# Designing a minibinder against a Sutterella methyltransferase

The target was a methyltransferase from Sutterella, or possibly one domain of it. The site lay where one of its helices runs beside a beta strand, and took in the neighboring loops.

Target sequence: MRLVGGIWRRTPLAVADLGGLRPTPERVRETVFDWLSHLFGTFEGRAALDLFAGSGALGLEAVSRGMAELDAVERDKLQARNILQTVSKLSAGDVVRVHGEDAFGFLSRTTESYDVIFIDPPFALNLQDEAIRKALPRLKAEGILYVERTGARTTEALLNELGLVRLRSTSAGQVDCELLARKASLMAGLAREEKPPKRNMRRERNKEQRE

The starting design was a 94-residue minibinder that met this site with three strands and a helix.

Starting sequence: MEKKIIETKNYRIRFEIYDFGEDEFVAQLFAYKKNTNEKYSASVLIKGSEELKEKVIKKLAKKVEEIIEKYGTRKEINKKLKEEAEKLYEELKK

Modelled complex:
Amino acid sequence: MRLVGGIWRRTPLAVADLGGLRPTPERVRETVFDWLSHLFGTFEGRAALDLFAGSGALGLEAVSRGMAELDAVERDKLQARNILQTVSKLSAGDVVRVHGEDAFGFLSRTTESYDVIFIDPPFALNLQDEAIRKALPRLKAEGILYVERTGARTTEALLNELGLVRLRSTSAGQVDCELLARKASLMAGLAREEKPPKRNMRRERNKEQRE
Amino acid sequence: MEKKIIETKNYRIRFEIYDFGEDEFVAQLFAYKKNTNEKYSASVLIKGSEELKEKVIKKLAKKVEEIIEKYGTRKEINKKLKEEAEKLYEELKK
């Protein structure tokens, strides 16, 4: 796996085998960061939280493209160590902080707020919904949530309950990605008309029960 | 991962140290200026045995406040902390 763009493009990232997780495709990461660039106008001065960092691909991509701060949270000690090794090689320890701890534990203790929060937990729809709820107090008023799921998007019921709108969404293979913002934010005016999911990308078995 | 907390006159410094094998460690440091909201982070490579690593961290911690106060940007501070860690390794390995 490699960073796609920015000043660290092509930097290899170590990927631990955690029982069949599918990494976010490079084309999805490229698309998402093109969207974020358009929506934010600039990455300069912005803070990112990579709440389930894994290899660090999403959070490190944000910094590579110019974001000023990153907190990367990863409970698996080997993966956290690997992210920190990359950070050290890139001389980025002044910008990137790696936290080898549980995502919800981090959220309960941090006092920081973020322009973008990446929510890409392994395997559980209930985990995405709870992560969105717990991350919202740390999202800036004009901030954006990135949410990745397998075979589903955040329900309209949950979006309405939390006062969120979908700005963008895409699907690639079994990966479904979306950008969410507060209805009250200026970002809400930048939401696109939603397109129906492609038929050949229907949700099938072998999600969430892989090991 | 090993955690160490060291205080200076004006800072509380937390080190989180990861063992990479082959006599290499990476220390992530977090420096919090007392009675303010000012905070700082850096990561440094530390070479040598466990014993040498402990000595480098102890002496590096005494330099963190000076380096933060002397240099104007986070990039410069991170660079100087890395240089200081290497300098301490070369001095202490003798």

All structures and outcomes here were computed, so they are plausible guesses rather than measurements. Each round mutated the running best binder and was compared with it.

## The binder's sheet and flanking helix

Round 1 tried L45->M in the binder's fourth strand. Carrying it, the binder was predicted to attach about as firmly as before. Leucine had made no steady contact, and methionine only grazed the target's S88, probably too little to matter. The starting design remained the running best.

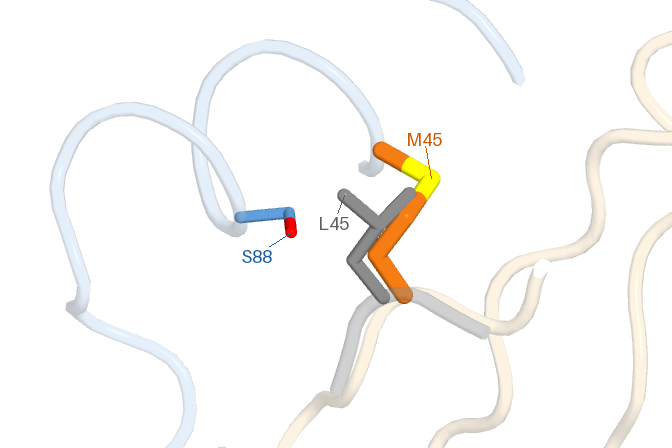
L45->M beside the target's S88, with the old side chain in gray, the new one in orange and target residues in blue. Only one of the repeated predictions is pictured each time, with dashes for its possible hydrogen bonds; the text counts only contacts that most of the models share.

Round 2 combined F20->N, F30->E and R74->E, and the outcome was a large predicted loss of binding. In the binder's sheet, F20 had rested on the target's R81 and Q85, and F30 on its R97 and H99. From the binder's second helix, R74 had formed a salt bridge with the target's E69. The variant could not be placed reliably and was dropped. Losing two rings and reversing a charge could all have hurt, but no single mutation could be blamed.

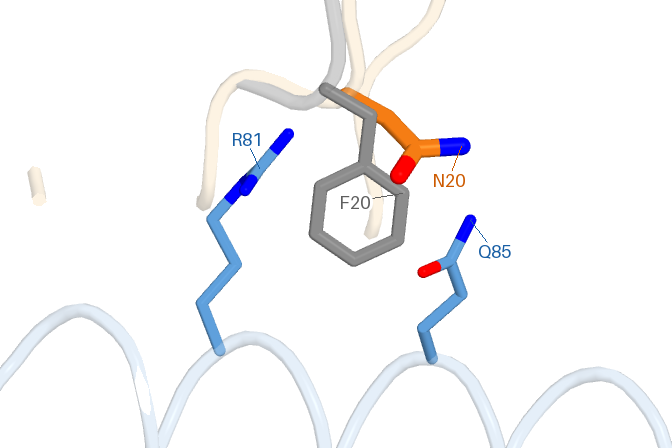
F20->N near the target's R81 and Q85, with the variant laid onto the earlier pose.

Round 3's variant, F30->R in the third strand, was predicted to associate about as readily as the running best. Arginine gave up the target's H99 and lay against the like-charged R97, but formed salt bridges with its E69 and E112. Elsewhere, hydrogen bonds to the target's backbone at G93 and S91 disappeared. Gains and losses apparently cancelled, and phenylalanine stayed.

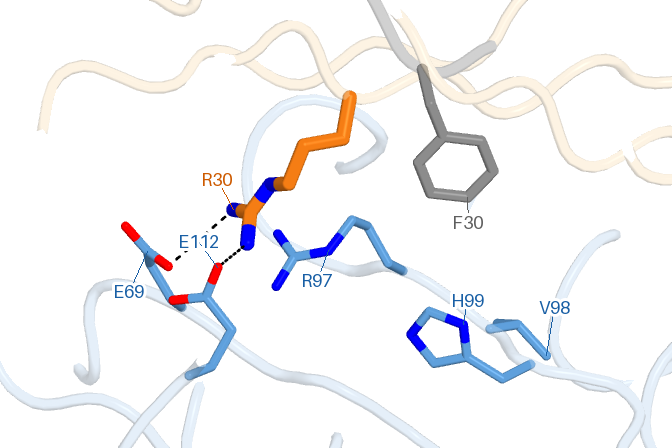
F30->R among the target's E69, R97, H99 and E112.

Round 4 made V26->I in the same strand, and the binder was expected to attach more firmly. Valine had touched only L84 on the target's helix, whereas isoleucine also reached Q85 and S88. One extra carbon seemingly improved the fit enough to outweigh contacts lost at the target's S91 and D94. This became the running best.

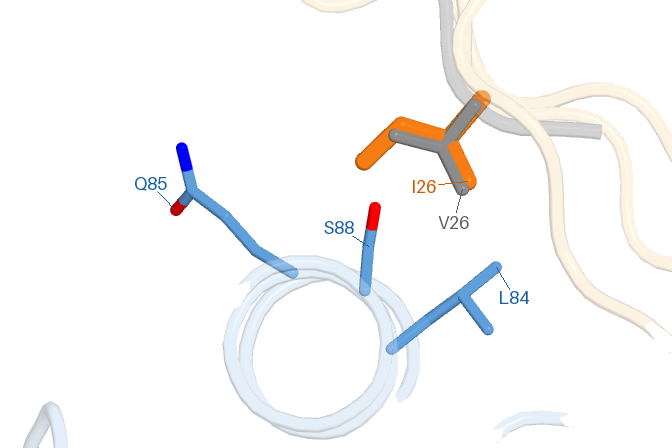
V26->I facing the target's L84, Q85 and S88.

## The target's strand and the loop before it

In round 5, the computed outcome of F30->H was a large loss of binding. Histidine kept contact with the target's R97 but not H99, and the binder's S41 and K82 lost hydrogen bonds. Arginine had also given up H99, but with new salt bridges that may have compensated. The smaller, polar ring gained none and was discarded.

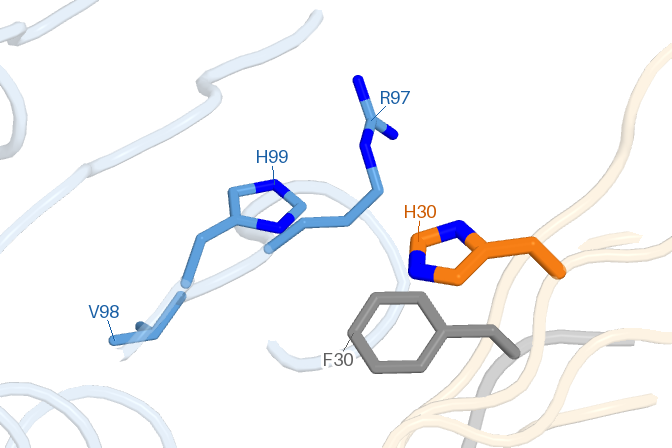
F30->H beside the target's R97, V98 and H99.

Round 6's S41->R variant was modelled as associating far less readily. This fourth-strand serine had hydrogen-bonded to the backbone of the target's G93 and nestled against its R97. With arginine, no convincing complex emerged, perhaps because a long, positive side chain was crowded beside another arginine. Serine stayed.

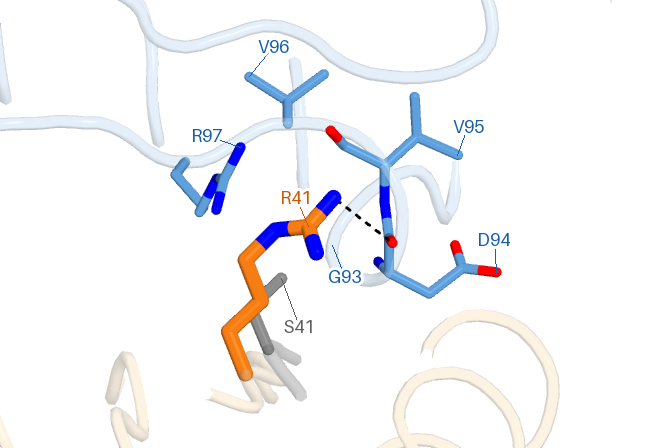
S41->R along the target's G93 to R97.

With round 7's Q28->Y, the binder was predicted to hold far less firmly. From the third strand, glutamine had touched the target's L84 and V98 and hydrogen-bonded to V98's backbone. Tyrosine kept that bond but traded L84 for R97, and the whole binder shifted. New contacts formed with the target's H99 and R109, while the binder's Y18 and F20 lost packing against the helix. The ring apparently did not fit the original arrangement, and was not kept.

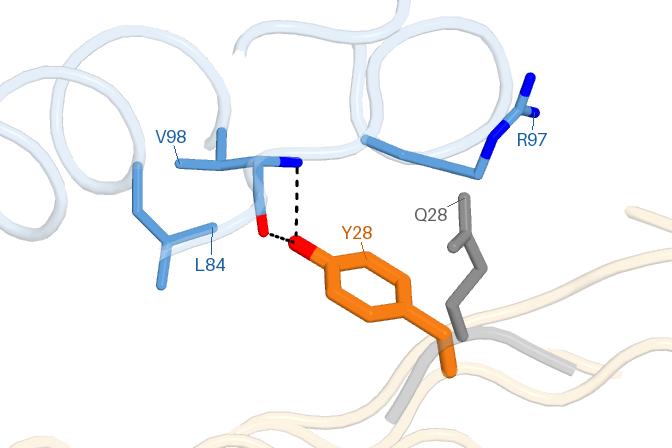
Q28->Y with the target's L84, R97 and V98, with the old binder laid onto the new pose.

Round 8 tried A42->R in the fourth strand, and the result was a steep predicted drop in binding. Alanine had shared a backbone-to-backbone hydrogen bond with the target's G93. Arginine replaced it with a salt bridge to the target's D94, and the binder's K82 lost its bond to the target's S91. An ion pair was probably a poor exchange for close backbone contact, so the variant was dropped.

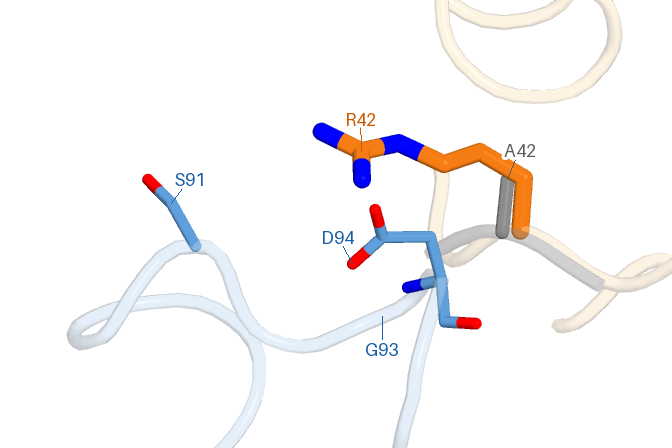
A42->R near the target's S91, G93 and D94.

The E16->Y variant of round 9 was expected to associate much less readily. The second-strand glutamate had only brushed the target's V98, yet with tyrosine the binder found no dependable placement. The contacts did not explain so large an effect. Glutamate was retained.

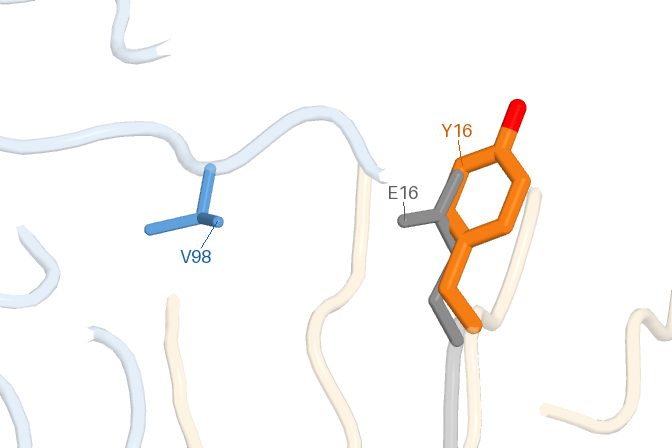
E16->Y beside the target's V98.

Carrying Q28->W in round 10, the binder was predicted to attach far more weakly. Glutamine had spanned the target's L84 and V98, whereas tryptophan gave no trustworthy bound structure. As with tyrosine, bulk between helix and strand was a likely cause, and the running best stood.

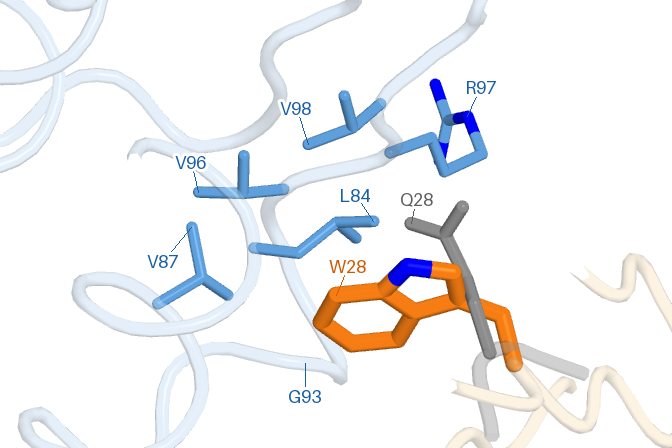
Q28->W among the target's L84, V87, V96 and V98.

Round 11 combined F20->A, Q28->K and A42->S, and the outcome was a large computed loss of binding. The original residues had contacted the target's R81 and Q85, its L84 and V98, and its G93, respectively. The variant could not be positioned with confidence and was set aside. Reduced packing or a charge in a tight space might have been responsible, but this round could not separate the mutations.

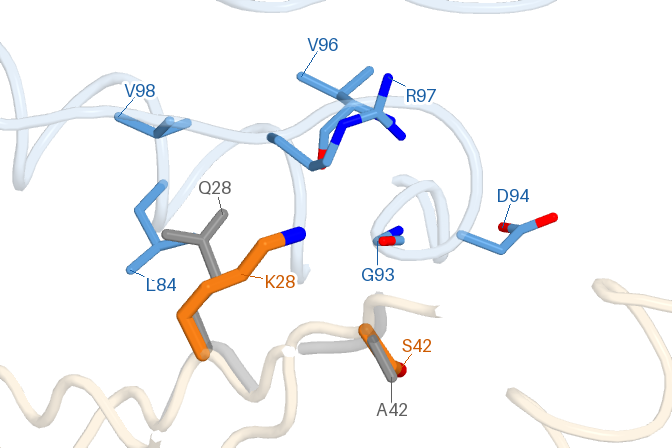
Q28->K and A42->S near the target's L84, G93, D94 and V98, with the variant laid onto the earlier pose.

Round 12 made A42->S alone, and this variant was predicted to associate more readily. Serine kept the backbone bond to the target's G93, and the binder's N78 gained a hydrogen bond to the target's D94. A small polar residue seemed to suit this loop, which pointed to the other two mutations as the trouble in round 11. This became the running best.

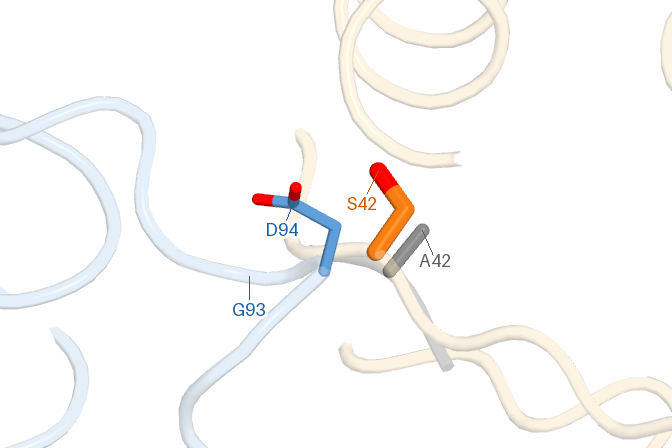
A42->S beside the target's G93 and D94.

## Along the target's helix

With F20->I in round 13, the binder was expected to grip more firmly. Like phenylalanine, isoleucine reached from the second strand to the target's R81 and Q85, while the binder's I26 lost touch with the target's S88. The contacts offered no clear explanation, though a branched side chain may have fitted better against the carbon stems of those polar residues. The mutation was carried forward.

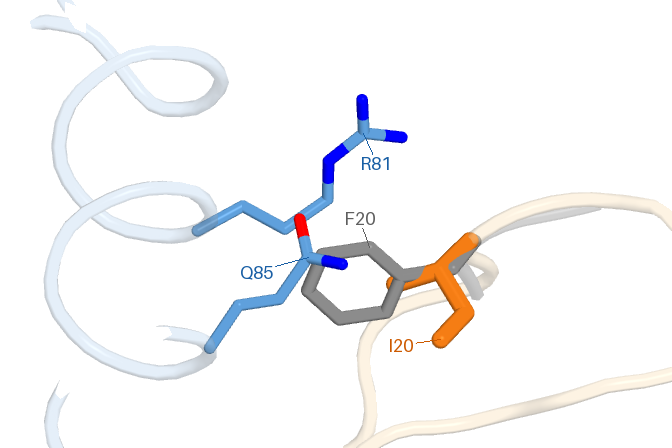
F20->I facing the target's R81 and Q85.

In round 14, the predicted outcome of Y18->W was no real change in binding. This second-strand tyrosine had lain against the target's R81 and L84, and the larger ring added A80. The binder's I26 regained the target's S88, but the binder's R74 lost a hydrogen bond to the target's backbone at D94. The trade appeared even, and tyrosine stayed.

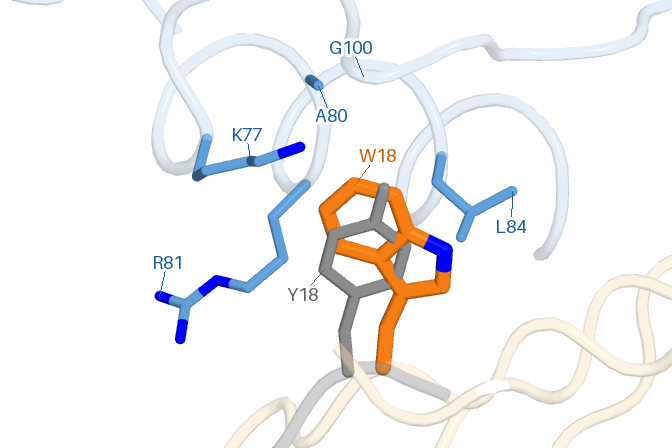
Y18->W beside the target's A80, R81 and L84.

Round 15's variant, carrying Y18->W, L45->P and E76->A, was modelled as associating more readily than the running best. Tryptophan again added the target's A80, and proline, like leucine, only skimmed its S88. Binder position 76, in the second helix, made no steady contact before or after, and the binder's Q28 lost its packing against the target's V98. Since tryptophan alone had been neutral, the gain presumably involved one or both of the other mutations, perhaps through the binder's own shape. All three were kept.

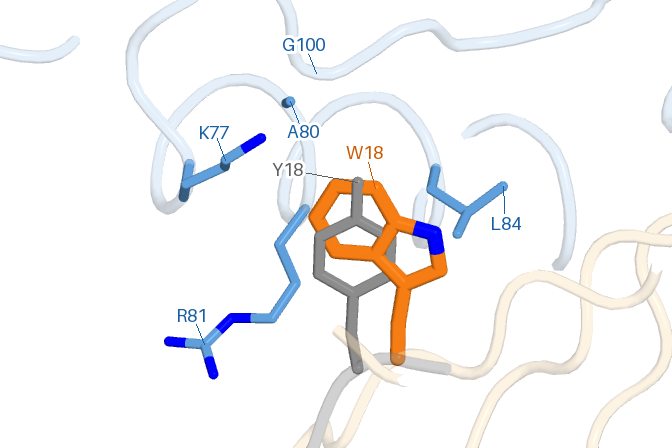
Y18->W with the target's K77, A80, R81, L84 and G100.

## The charged rim

Carrying round 16's K39->Y, the binder was predicted to attach less firmly. The fourth-strand lysine had formed a salt bridge with the target's E112. Tyrosine instead leaned on the target's R97 and hydrogen-bonded to it, which apparently did not repay the lost charge pair. Lysine stayed.

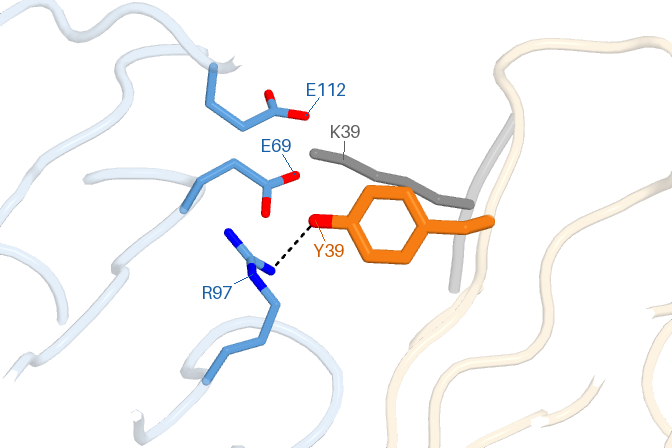
K39->Y near the target's E69, R97 and E112.

Round 17 tried K39->Q, and the outcome was a predicted loss of binding. Neutral glutamine scarcely reached the target's E112, and the binder's R14 came close to the target's like-charged R109. Both replacements for lysine had removed the salt bridge, suggesting that it mattered. The running best was unchanged.

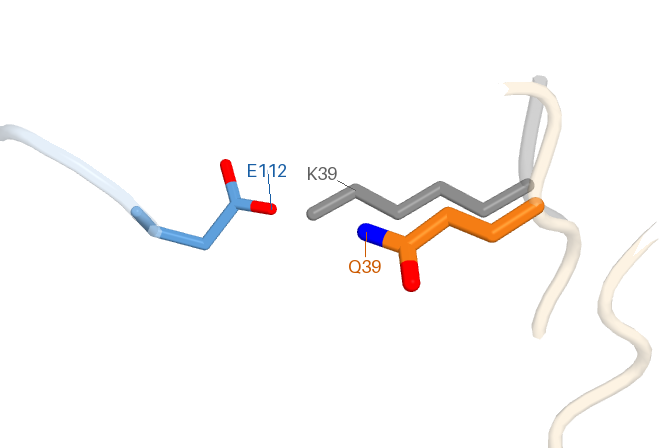
K39->Q beside the target's E112.

## The whole interface

The overall best design came from round 15 and carried Y18->W, F20->I, V26->I, A42->S, L45->P and E76->A. It was predicted to bind far better than the start, with a confidently modelled interface.

Final sequence: MEKKIIETKNYRIRFEIWDIGEDEFIAQLFAYKKNTNEKYSSSVPIKGSEELKEKVIKKLAKKVEEIIEKYGTRKAINKKLKEEAEKLYEELKK

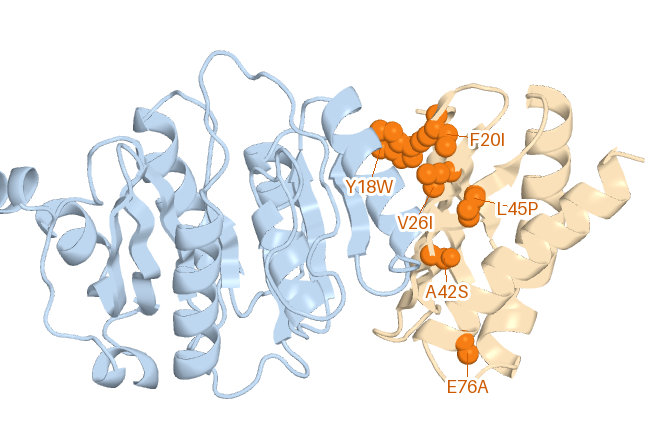
The final complex, with the target in pale blue, the binder in pale orange and side chains that differ from the start as orange spheres.

Against the target's helix, around R81, L84 and Q85, the predictions favored hydrophobic side chains: isoleucine at binder positions 20 and 26, and either tyrosine or tryptophan at 18. Along the target's strand, they favored glutamine at 28, bonding to the backbone of V98, and phenylalanine at 30, covering R97 and H99, though arginine did about as well there. Proline at 45 and alanine at 76 were supported only as part of a combination.

Beside the target's G93, the predictions preferred small residues, with serine at both 41 and 42 keeping hydrogen bonds to its backbone. At the rim they favored a positive charge at 39, opposite the target's E112. The binder's R74, N78 and K82 added polar contacts, but none was tested alone. The changes they argued against were large rings at 28, histidine at 30, arginine at 41 or 42, tyrosine at 16 and neutral replacements at 39.